Designing a minibinder against a Variovorax DUF1311 domain-containing protein

Target sequence, possibly one domain of the full protein: MFRALLALILSLLACSAQAQRQTPSSIETQSAYCISVLNGQAKDAQALASLPAPGWQQDGFRQAQAGYEQDVRRLRSYLVPRMKYLDGETLLAAADRGQSDVSSFLRTQRACKARCDTKPASVAGATAENTECLSACSAENPAADRVKACSPVDWL

Starting binder, 85 residues: MRRERFPDSDAMVDFAADVLLAQVKELAKLMEGIDDEEIDEVAESMVKDLEENVAFLNPESGIGRLTPEEKAALKEKLKERIRSR

The two are predicted to dock like this:
């Protein structure tokens, strides 16, 4: 009885003294979230650059893709060396939220474009009314502000 | 004091890599799309982090100061493991 209780207490103390991983800070959590968001945006930009379009438009999407990829590189340079100290389940949950939010945001962008393009617009393309329609439509998605907060990476 | 837990430099380098790469496989999603230039930069940062923080803050690890050859071997091992995650 006494030896079993003592052994249990020592085991619990040894468990508590083992390398417990820390809860990620808000910046570390945001970094994991935004790696997923920006990767999703980079893949979307890459897909858009592959569609038939004027060269200036394809180049614009390639430049956007490069910007997102650069920001992901910055976030990885910060986060990956720190991961050995951090609770991995918390980082993974943040990354999963980022994946979900960017997928939702991009889906909303496509739906908003379809809805706003049926409005009377000039033959020359986007108008102030079309831009306002897209902005208002996109803002209805609660993920929009969180996704947009990832870029530019100036919050490290 | 060389109460070494390591029979040679290779064993020490392997242990250092295990410490630095904890959770890399479990967190592979965060590494999606990483390229060779970025892998080189991350591995270099990890070697620097080990020298500045792990050996200094955890002297019981037995890792101590790395020779230039050990740093190069560690960096290449980190890059290989990140590539093969």
């Amino acid at each position: 009885m006494f030896r079993a209780l003592l052994a249990l207490i020592l085991s619990l103390l040894a468990c508590s003294a083992q390398a417990q991983r820390q809860t990620p800070s808000s910046i570390e959590t945001q970094s994991a979230y935004c790696i997923s968001v920006l990767n999703g945006q980079a893949k979307d930009a890459q897909a858009l650059a592959s569609l038939p379009a004027p060269g200036w438009q394809q180049d614009g999407f390639r430049q956007a893709q490069a910007g997102y990829e650069q920001d992901v590189r910055r976030l990885r340079s910060y986060l990956v060396p720190r991961m050995k100290y951090l609770d991995g389940e918390t980082l993974l949950a943040a990354a999963d939220r980022g994946q979900s939010d960017v997928s939702s945001f991009l889906r909303t962008q496509r739906a908003c474009k379809a809805r706003c393009d049926t409005k009377p617009a000039s033959v020359a393309g986007a108008t102030a009314e079309n831009t306002e329609c897209l902005s208002a439509c996109s803002a209805e998605n609660p993920a929009a502000d969180r996704v947009k907060a990832c870029s530019p990476v100036d919050w490290l | 004091m060389r109460r070494e837990r390591f029979p040679d430099s290779d064993a020490m380098v392997d242990f250092a890599a295990d410490v630095l790469l904890a959770q890399v496989k479990e967190l592979a999603k965060l590494m999606e799309g990483i390229d060779d230039e970025e892998i080189d930069e991350v591995a270099e940062s990890m070697v620097k982090d080990l020298e500045e923080n792990v050996a200094f803050l955890n002297p019981e690890s037995g890792i101590g100061r790395l020779t230039p050859e050990e740093k190069a071997a560690l960096k290449e091992k980190l890059k290989e493991r990140i590539r093969s995650r």

The site on the target is mostly helical. Val80, Met83, Leu91 and Leu92 offer hydrophobic surface, Arg21, Arg73, Arg76 and Lys84 carry positive charge, and Asp96 carries negative charge. The binder meets this site with its first two helices and the loop between them.

All structures here are computed, so every effect on binding is a prediction and not a measurement. Each design makes replacements in the binder that is the running best, initially the starting sequence, and is compared with it.

Design 1. Glu26Arg and Met31Phe are made together. Glu26, in the first helix, has no steady target contact, while Met31, in the loop, rests on target Val80. Predicted affinity increases, and both replacements are carried forward. In a shifted pose, Arg26 hydrogen bonds to the backbone of target Met83 and Leu86, despite lying near the like charge of target Arg21. Phe31 covers target Met83 as well as Val80. Arginine suits backbone carbonyls and an aromatic ring suits a hydrophobic patch, so either replacement could contribute.

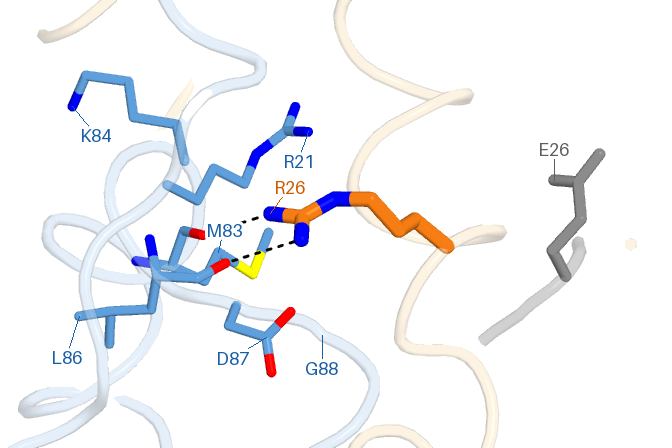
Glu26Arg, with the old binder laid onto the new pose, the old side chain gray, the new one orange, and target residues including Arg21, Met83 and Leu86 blue. Dashes in these pictures mark polar contacts in a single prediction; the discussion ignores those that don't recur across predictions.

Design 2. Lys29Leu is paired with Lys48Glu. Lys29, in the loop, lies against target Ala95 and Asp96, forms a salt bridge with that aspartate and hydrogen bonds to target Gln99. Lys48, in the second helix, has no lasting contact. The pair decreases predicted affinity and is dropped. Leu29 keeps the packing but cannot make the polar bonds, and Glu48 finds no partner. The pose shifts, and binder Arg26 loses its backbone hydrogen bonds. The lost polar bonds are a plausible cause, though the two replacements are not separated here.

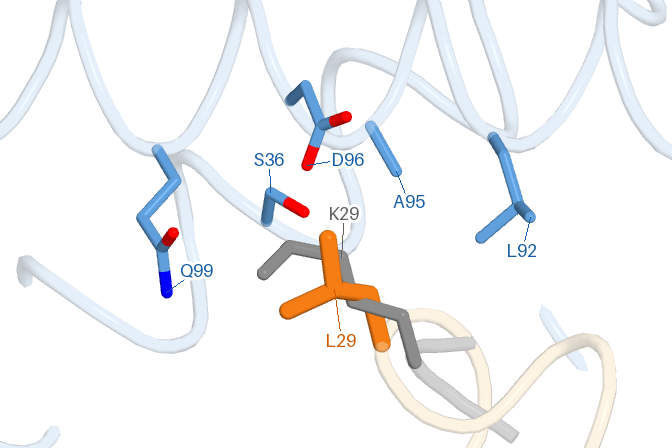
Lys29Leu beside target Ala95, Asp96 and Gln99.

Design 3. Lys29Leu now comes with Ser45His. Lys29 bonds to target Asp96 and Gln99, and Ser45, in the second helix, only grazes target Val80. Predicted affinity decreases, so the running best stands. His45 contacts target Val80 and Pro81, while Leu29 lies against its neighbours without bonding to them. The pose moves and the backbone bonds of binder Arg26 disappear again. The added histidine packing apparently does not offset these losses.

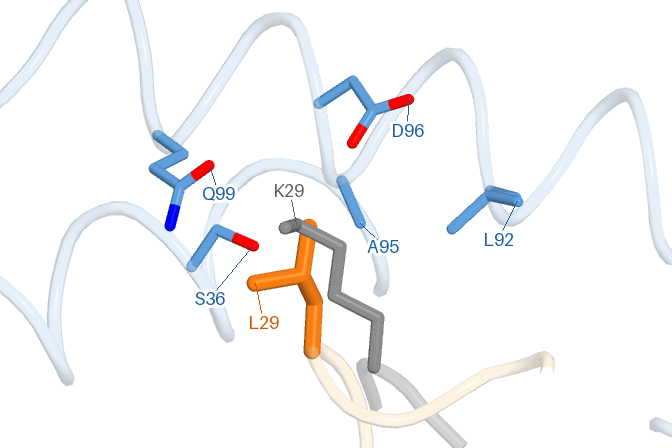
Lys29Leu with target Leu92, Ala95, Asp96 and Gln99.

Design 4. Lys29Leu is combined with Ile34Met, both in the loop. Lys29 pairs with target Asp96, and Ile34 leans on target Arg76. The result is a large decrease in predicted affinity, and neither is kept. Met34 still touches target Arg76 and Leu29 reaches target Leu92, but the shifted pose lacks the salt bridge and the backbone bonds of binder Arg26. Flexible methionine may support the loop less well than branched isoleucine, although its share of the loss is unknown.

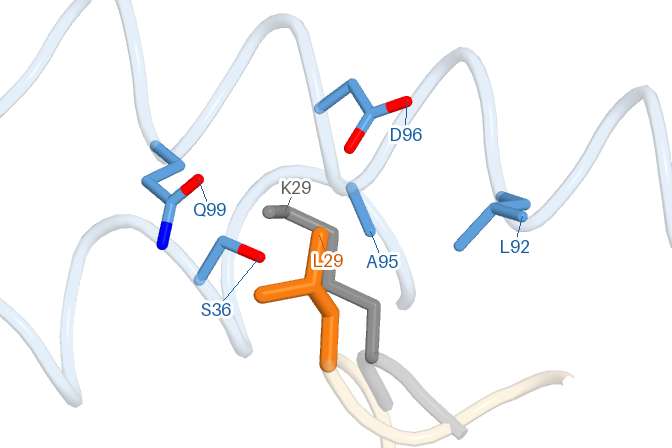
Lys29Leu among target Ser36, Leu92, Ala95 and Asp96.

Design 5. Val24Ile adds a methylene group to a first-helix residue that just brushes target Met83. Predicted affinity increases, making this the running best. Ile24 has equally little contact with the target, but binder Phe31 now reaches target Arg76, and binder Phe15 meets target Ile9. The contacts of position 24 do not explain the gain, which may come indirectly from adjusted packing within the binder.

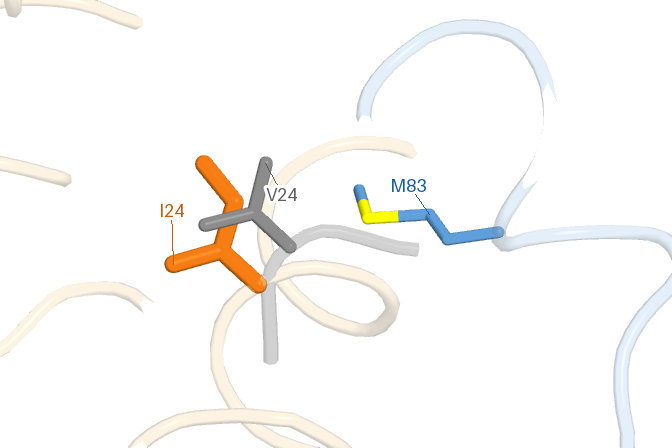
Val24Ile next to target Met83.

Design 6. Ser45His is made alone, at a serine that skims target Val80 and Pro81. Predicted affinity decreases sharply, and serine stays. His45 sits against target Pro81, the pose shifts, and contacts are lost elsewhere, including that of binder Gln23 with target Lys84. The ring may be too bulky for this spot, displacing the binder as it makes contact.

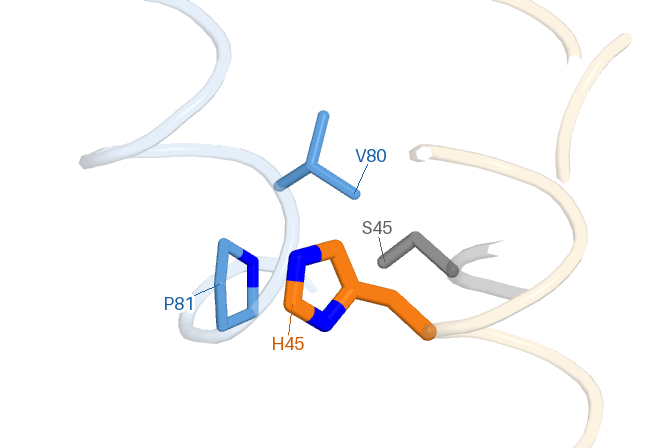
Ser45His facing target Val80 and Pro81.

Design 7. Lys29Leu is made by itself, replacing the lysine that lies on target Ala95 and forms a salt bridge with target Asp96. A large decrease in predicted affinity follows, and lysine is retained. Leu29 touches both target residues in a shifted pose, but the salt bridge is gone. This isolates the replacement and suggests that packing cannot substitute for a positive charge beside the aspartate.

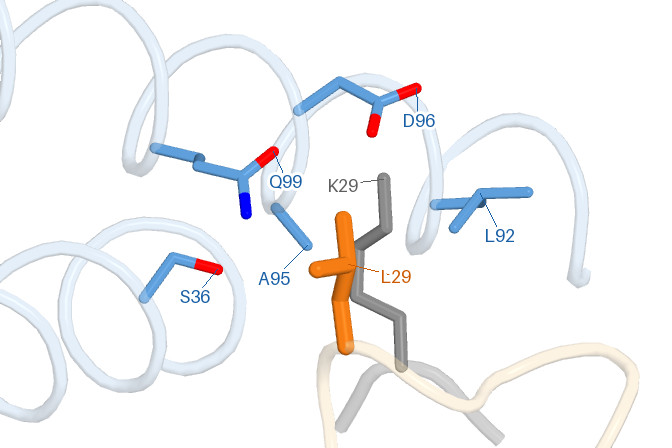
Lys29Leu opposite target Ala95 and Asp96.

Design 8. Leu50Val shortens a second-helix side chain that contacts target Leu8 and Leu12. This increases predicted affinity, and Val50 joins the running best. Valine has no steady target contact, but the pose changes: binder Glu52 hydrogen bonds to target Tyr85 and binder Asn53 to target Lys84, while binder Asp49 gives up its salt bridge to that lysine. The smaller residue may let the helix settle more favorably against this part of the site.

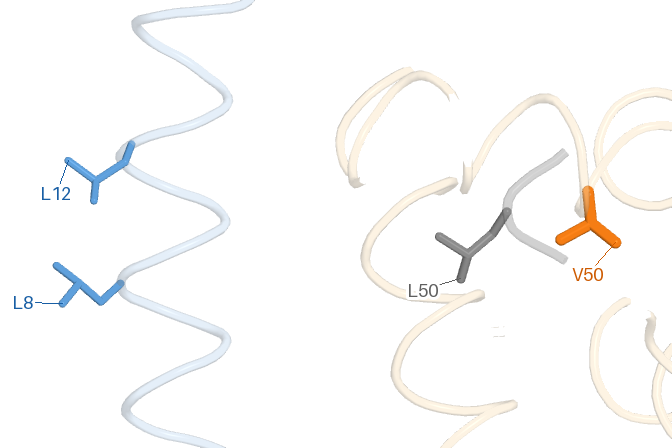
Leu50Val with target Leu8 and Leu12.

Design 9. Leu30Arg accompanies Glu41Tyr. Leu30, in the loop, touches target Ala32 and hydrogen bonds through its backbone to target Arg76. Glu41, in the second helix, has only marginal contact with target Arg73. Predicted affinity decreases greatly, and both are discarded. No reliable pose emerges, so new contacts cannot be assigned. Swapping a hydrophobic residue for a positive one and removing an acid, both near target arginines, could be unfavorable, but neither can be singled out.

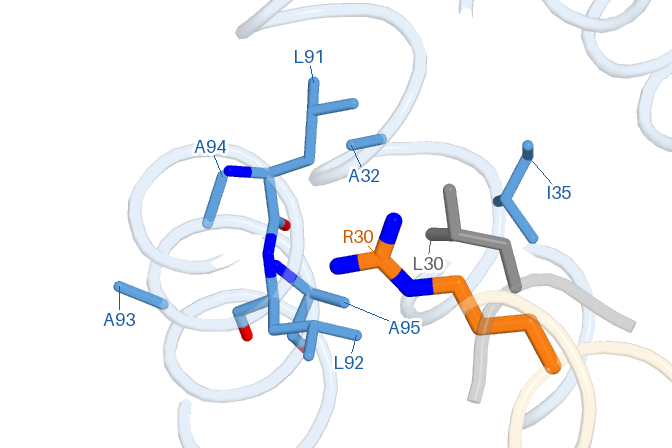
Leu30Arg, with the variant laid onto the earlier design's pose, near target Ala32, Ile35, Leu91 and Leu92.

Design 10. Arg26Glu restores the starting residue where arginine bonds to the backbone of target Met83 and Leu86. The decrease in predicted affinity is large, so Arg26 remains. Glu26 only grazes target Gly88, Glu89 and Leu92, and binder Glu52 loses its bond to target Tyr85. Glutamate cannot donate hydrogen bonds to backbone carbonyls, which seems to matter more than relieving the like charge near target Arg21.

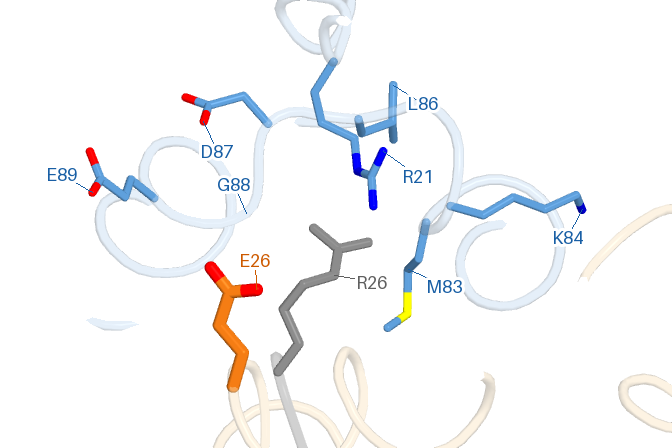
Arg26Glu beside target Arg21, Met83, Leu86 and Glu89.

Design 11. Glu52Asp shortens a second-helix acid that rests on target Lys84 and hydrogen bonds to target Tyr85. Predicted affinity is essentially unchanged, and the running best keeps Glu52. Asp52 makes no steady contact, which suggests that the glutamate's interactions add little. Polar bonds at a surface often compete with water.

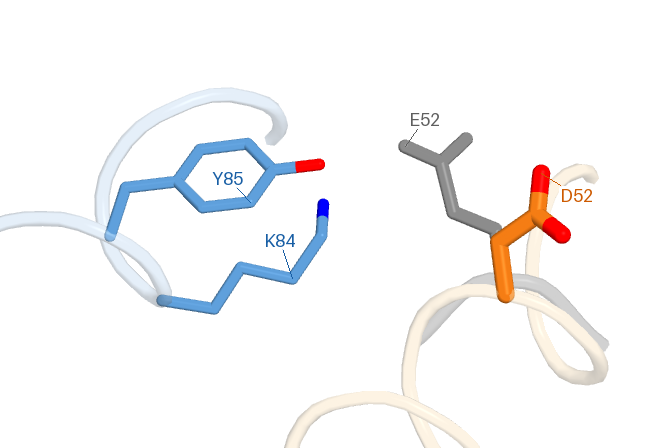
Glu52Asp near target Lys84 and Tyr85.

Design 12. Glu38Arg and Val42Thr both alter the second helix. Glu38 lies against target Arg73 and Arg76, forming a salt bridge with the latter, and Val42 touches target Val80. Together they decrease predicted affinity steeply and are not kept. The binder cannot be placed with confidence. Arg38 would bring positive charge to the target's arginines, and Thr42 a hydroxyl to a hydrophobic contact, so either or both may be responsible.

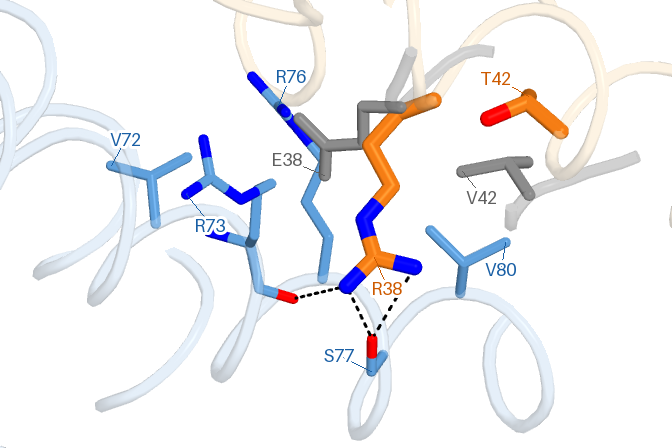
Glu38Arg and Val42Thr with target Arg73, Arg76 and Val80.

Design 13. Arg26Ser puts a small polar residue in place of the arginine that reaches the backbone of target Met83 and Leu86. Predicted affinity decreases by a wide margin, leaving the running best as it is. Ser26 scarcely meets target Leu92, and binder Phe31 and Met46 lose contact with target Arg76 and Met83, respectively. Serine can donate a hydrogen bond, but is probably too short to span this gap.

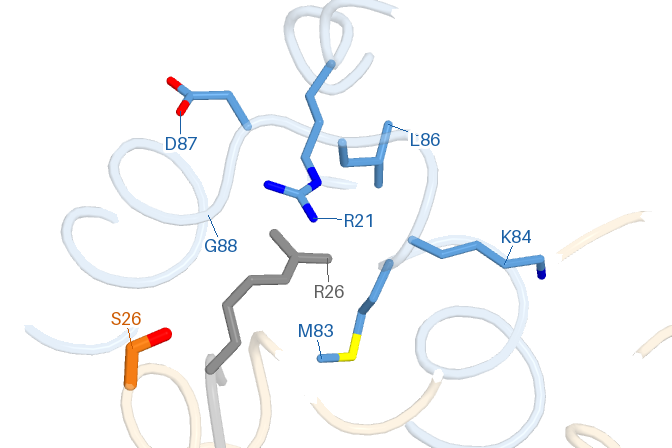
Arg26Ser with target Arg21, Met83 and Leu86.

Design 14. Arg26Tyr exchanges the same arginine, with its bonds to target Met83 and Leu86, for a large aromatic residue. There is a large decrease in predicted affinity, and tyrosine is dropped. Tyr26 lies on target Gly88 and Glu89 without making those backbone bonds. Taken with glutamate and serine, this suggests that the position needs arginine's combination of reach and hydrogen bond donors, and that size is not enough.

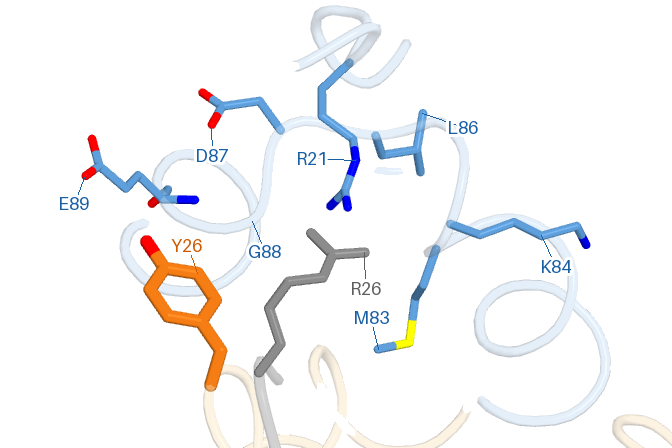
Arg26Tyr beside target Met83, Leu86, Gly88 and Glu89.

Design 15. Arg5Tyr changes a loop residue near the binder's amino terminus that has no steady target contact. Predicted affinity decreases, so Arg5 stays. Tyr5 has no lasting partner on the target either, and the contacts do not explain the result.

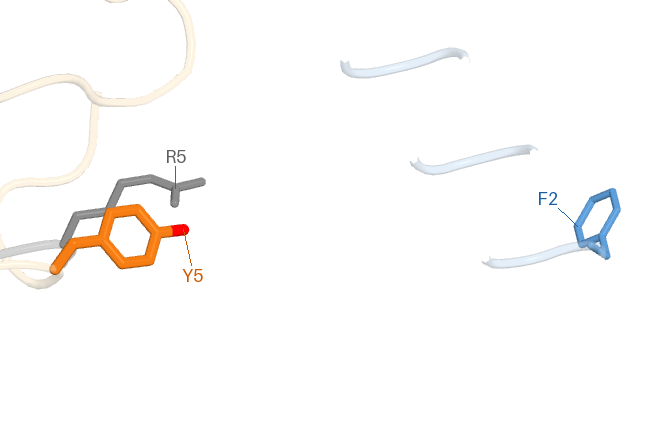
Arg5Tyr with target Phe2.

Design 16. Phe56Tyr adds a hydroxyl to a second-helix ring that lies against target Lys84 and Tyr85. Predicted affinity holds about level, and Phe56 is retained. Tyr56 preserves the packing and adds a hydrogen bond to the backbone of target Gln20. The new bond may only repay the cost of taking the hydroxyl out of water.

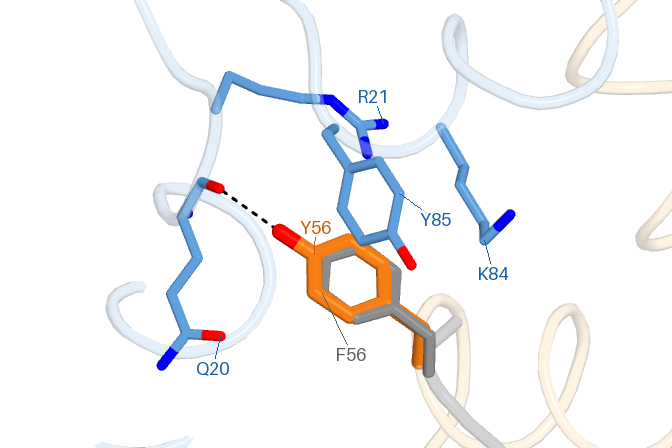
Phe56Tyr near target Gln20, Lys84 and Tyr85.

Design 17. Lys29Gln is paired with Asn53Pro. Lys29 bonds to target Asp96 and Gln99, and Asn53, in the second helix, hydrogen bonds to target Lys84. Predicted affinity decreases strongly, and neither is carried forward. Gln29 hydrogen bonds to target Ser36 and Asp96 but offers no salt bridge. Pro53 touches target Lys84 and Tyr85 without a hydrogen bond, and binder Arg26 loses its backbone bonds. Both the missing charge and proline's tendency to disrupt helices are plausible causes.

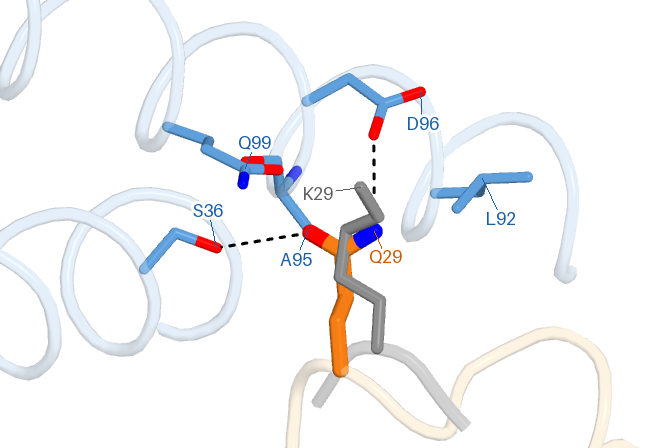
Lys29Gln with target Ser36, Ala95, Asp96 and Gln99.

Design 18. Ile34Phe enlarges the loop residue that leans on target Arg76. Predicted affinity decreases greatly, and isoleucine stays. The modeled pose is too uncertain to supply contacts. One possibility, consistent with the design containing Ile34Met, is that the loop needs a compact, branched side chain here.

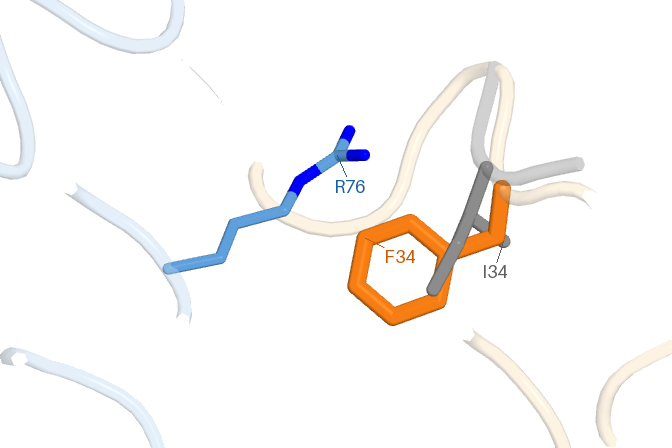
Ile34Phe beside target Arg76.

The overall best is design 8, which carries Val24Ile, Glu26Arg, Met31Phe and Leu50Val. Its predicted affinity is far above that of the start, and its interface is modeled with confidence.

Final sequence: MRRERFPDSDAMVDFAADVLLAQIKRLAKLFEGIDDEEIDEVAESMVKDVEENVAFLNPESGIGRLTPEEKAALKEKLKERIRSR

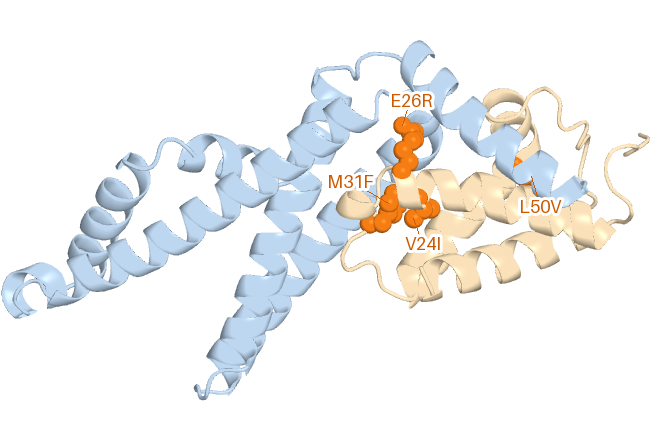
The whole final complex, with the target pale blue, the binder pale orange and the side chains that differ from the start as orange spheres.

The predictions favor a binder with a hydrophobic center and specific polar anchors. Binder Leu27, Phe31, Val42 and Met46 cover the target surface around Val80, Met83, Leu91 and Leu92, although none is tested alone. The best-supported anchors are arginine at binder position 26, reaching the backbone of target Met83 and Leu86, and lysine at 29, paired with target Asp96. Binder Asp35, Glu37 and Glu38 supply negative charge for target Arg73 and Arg76, with Leu30 and Ile34 of the binder also engaging Arg76. Isoleucine at 24 and valine at 50 are favored, apparently indirectly. Near target Lys84 and Tyr85 there is more latitude, with either acid tolerated at binder position 52 and either phenylalanine or tyrosine at 56.

The predictions disfavor giving up binder Arg26 or Lys29, and placing histidine at 45, phenylalanine at 34 or tyrosine at 5. With less certainty, because these come only in pairs, they also argue against arginine at 30 or 38, tyrosine at 41, threonine at 42 and proline at 53.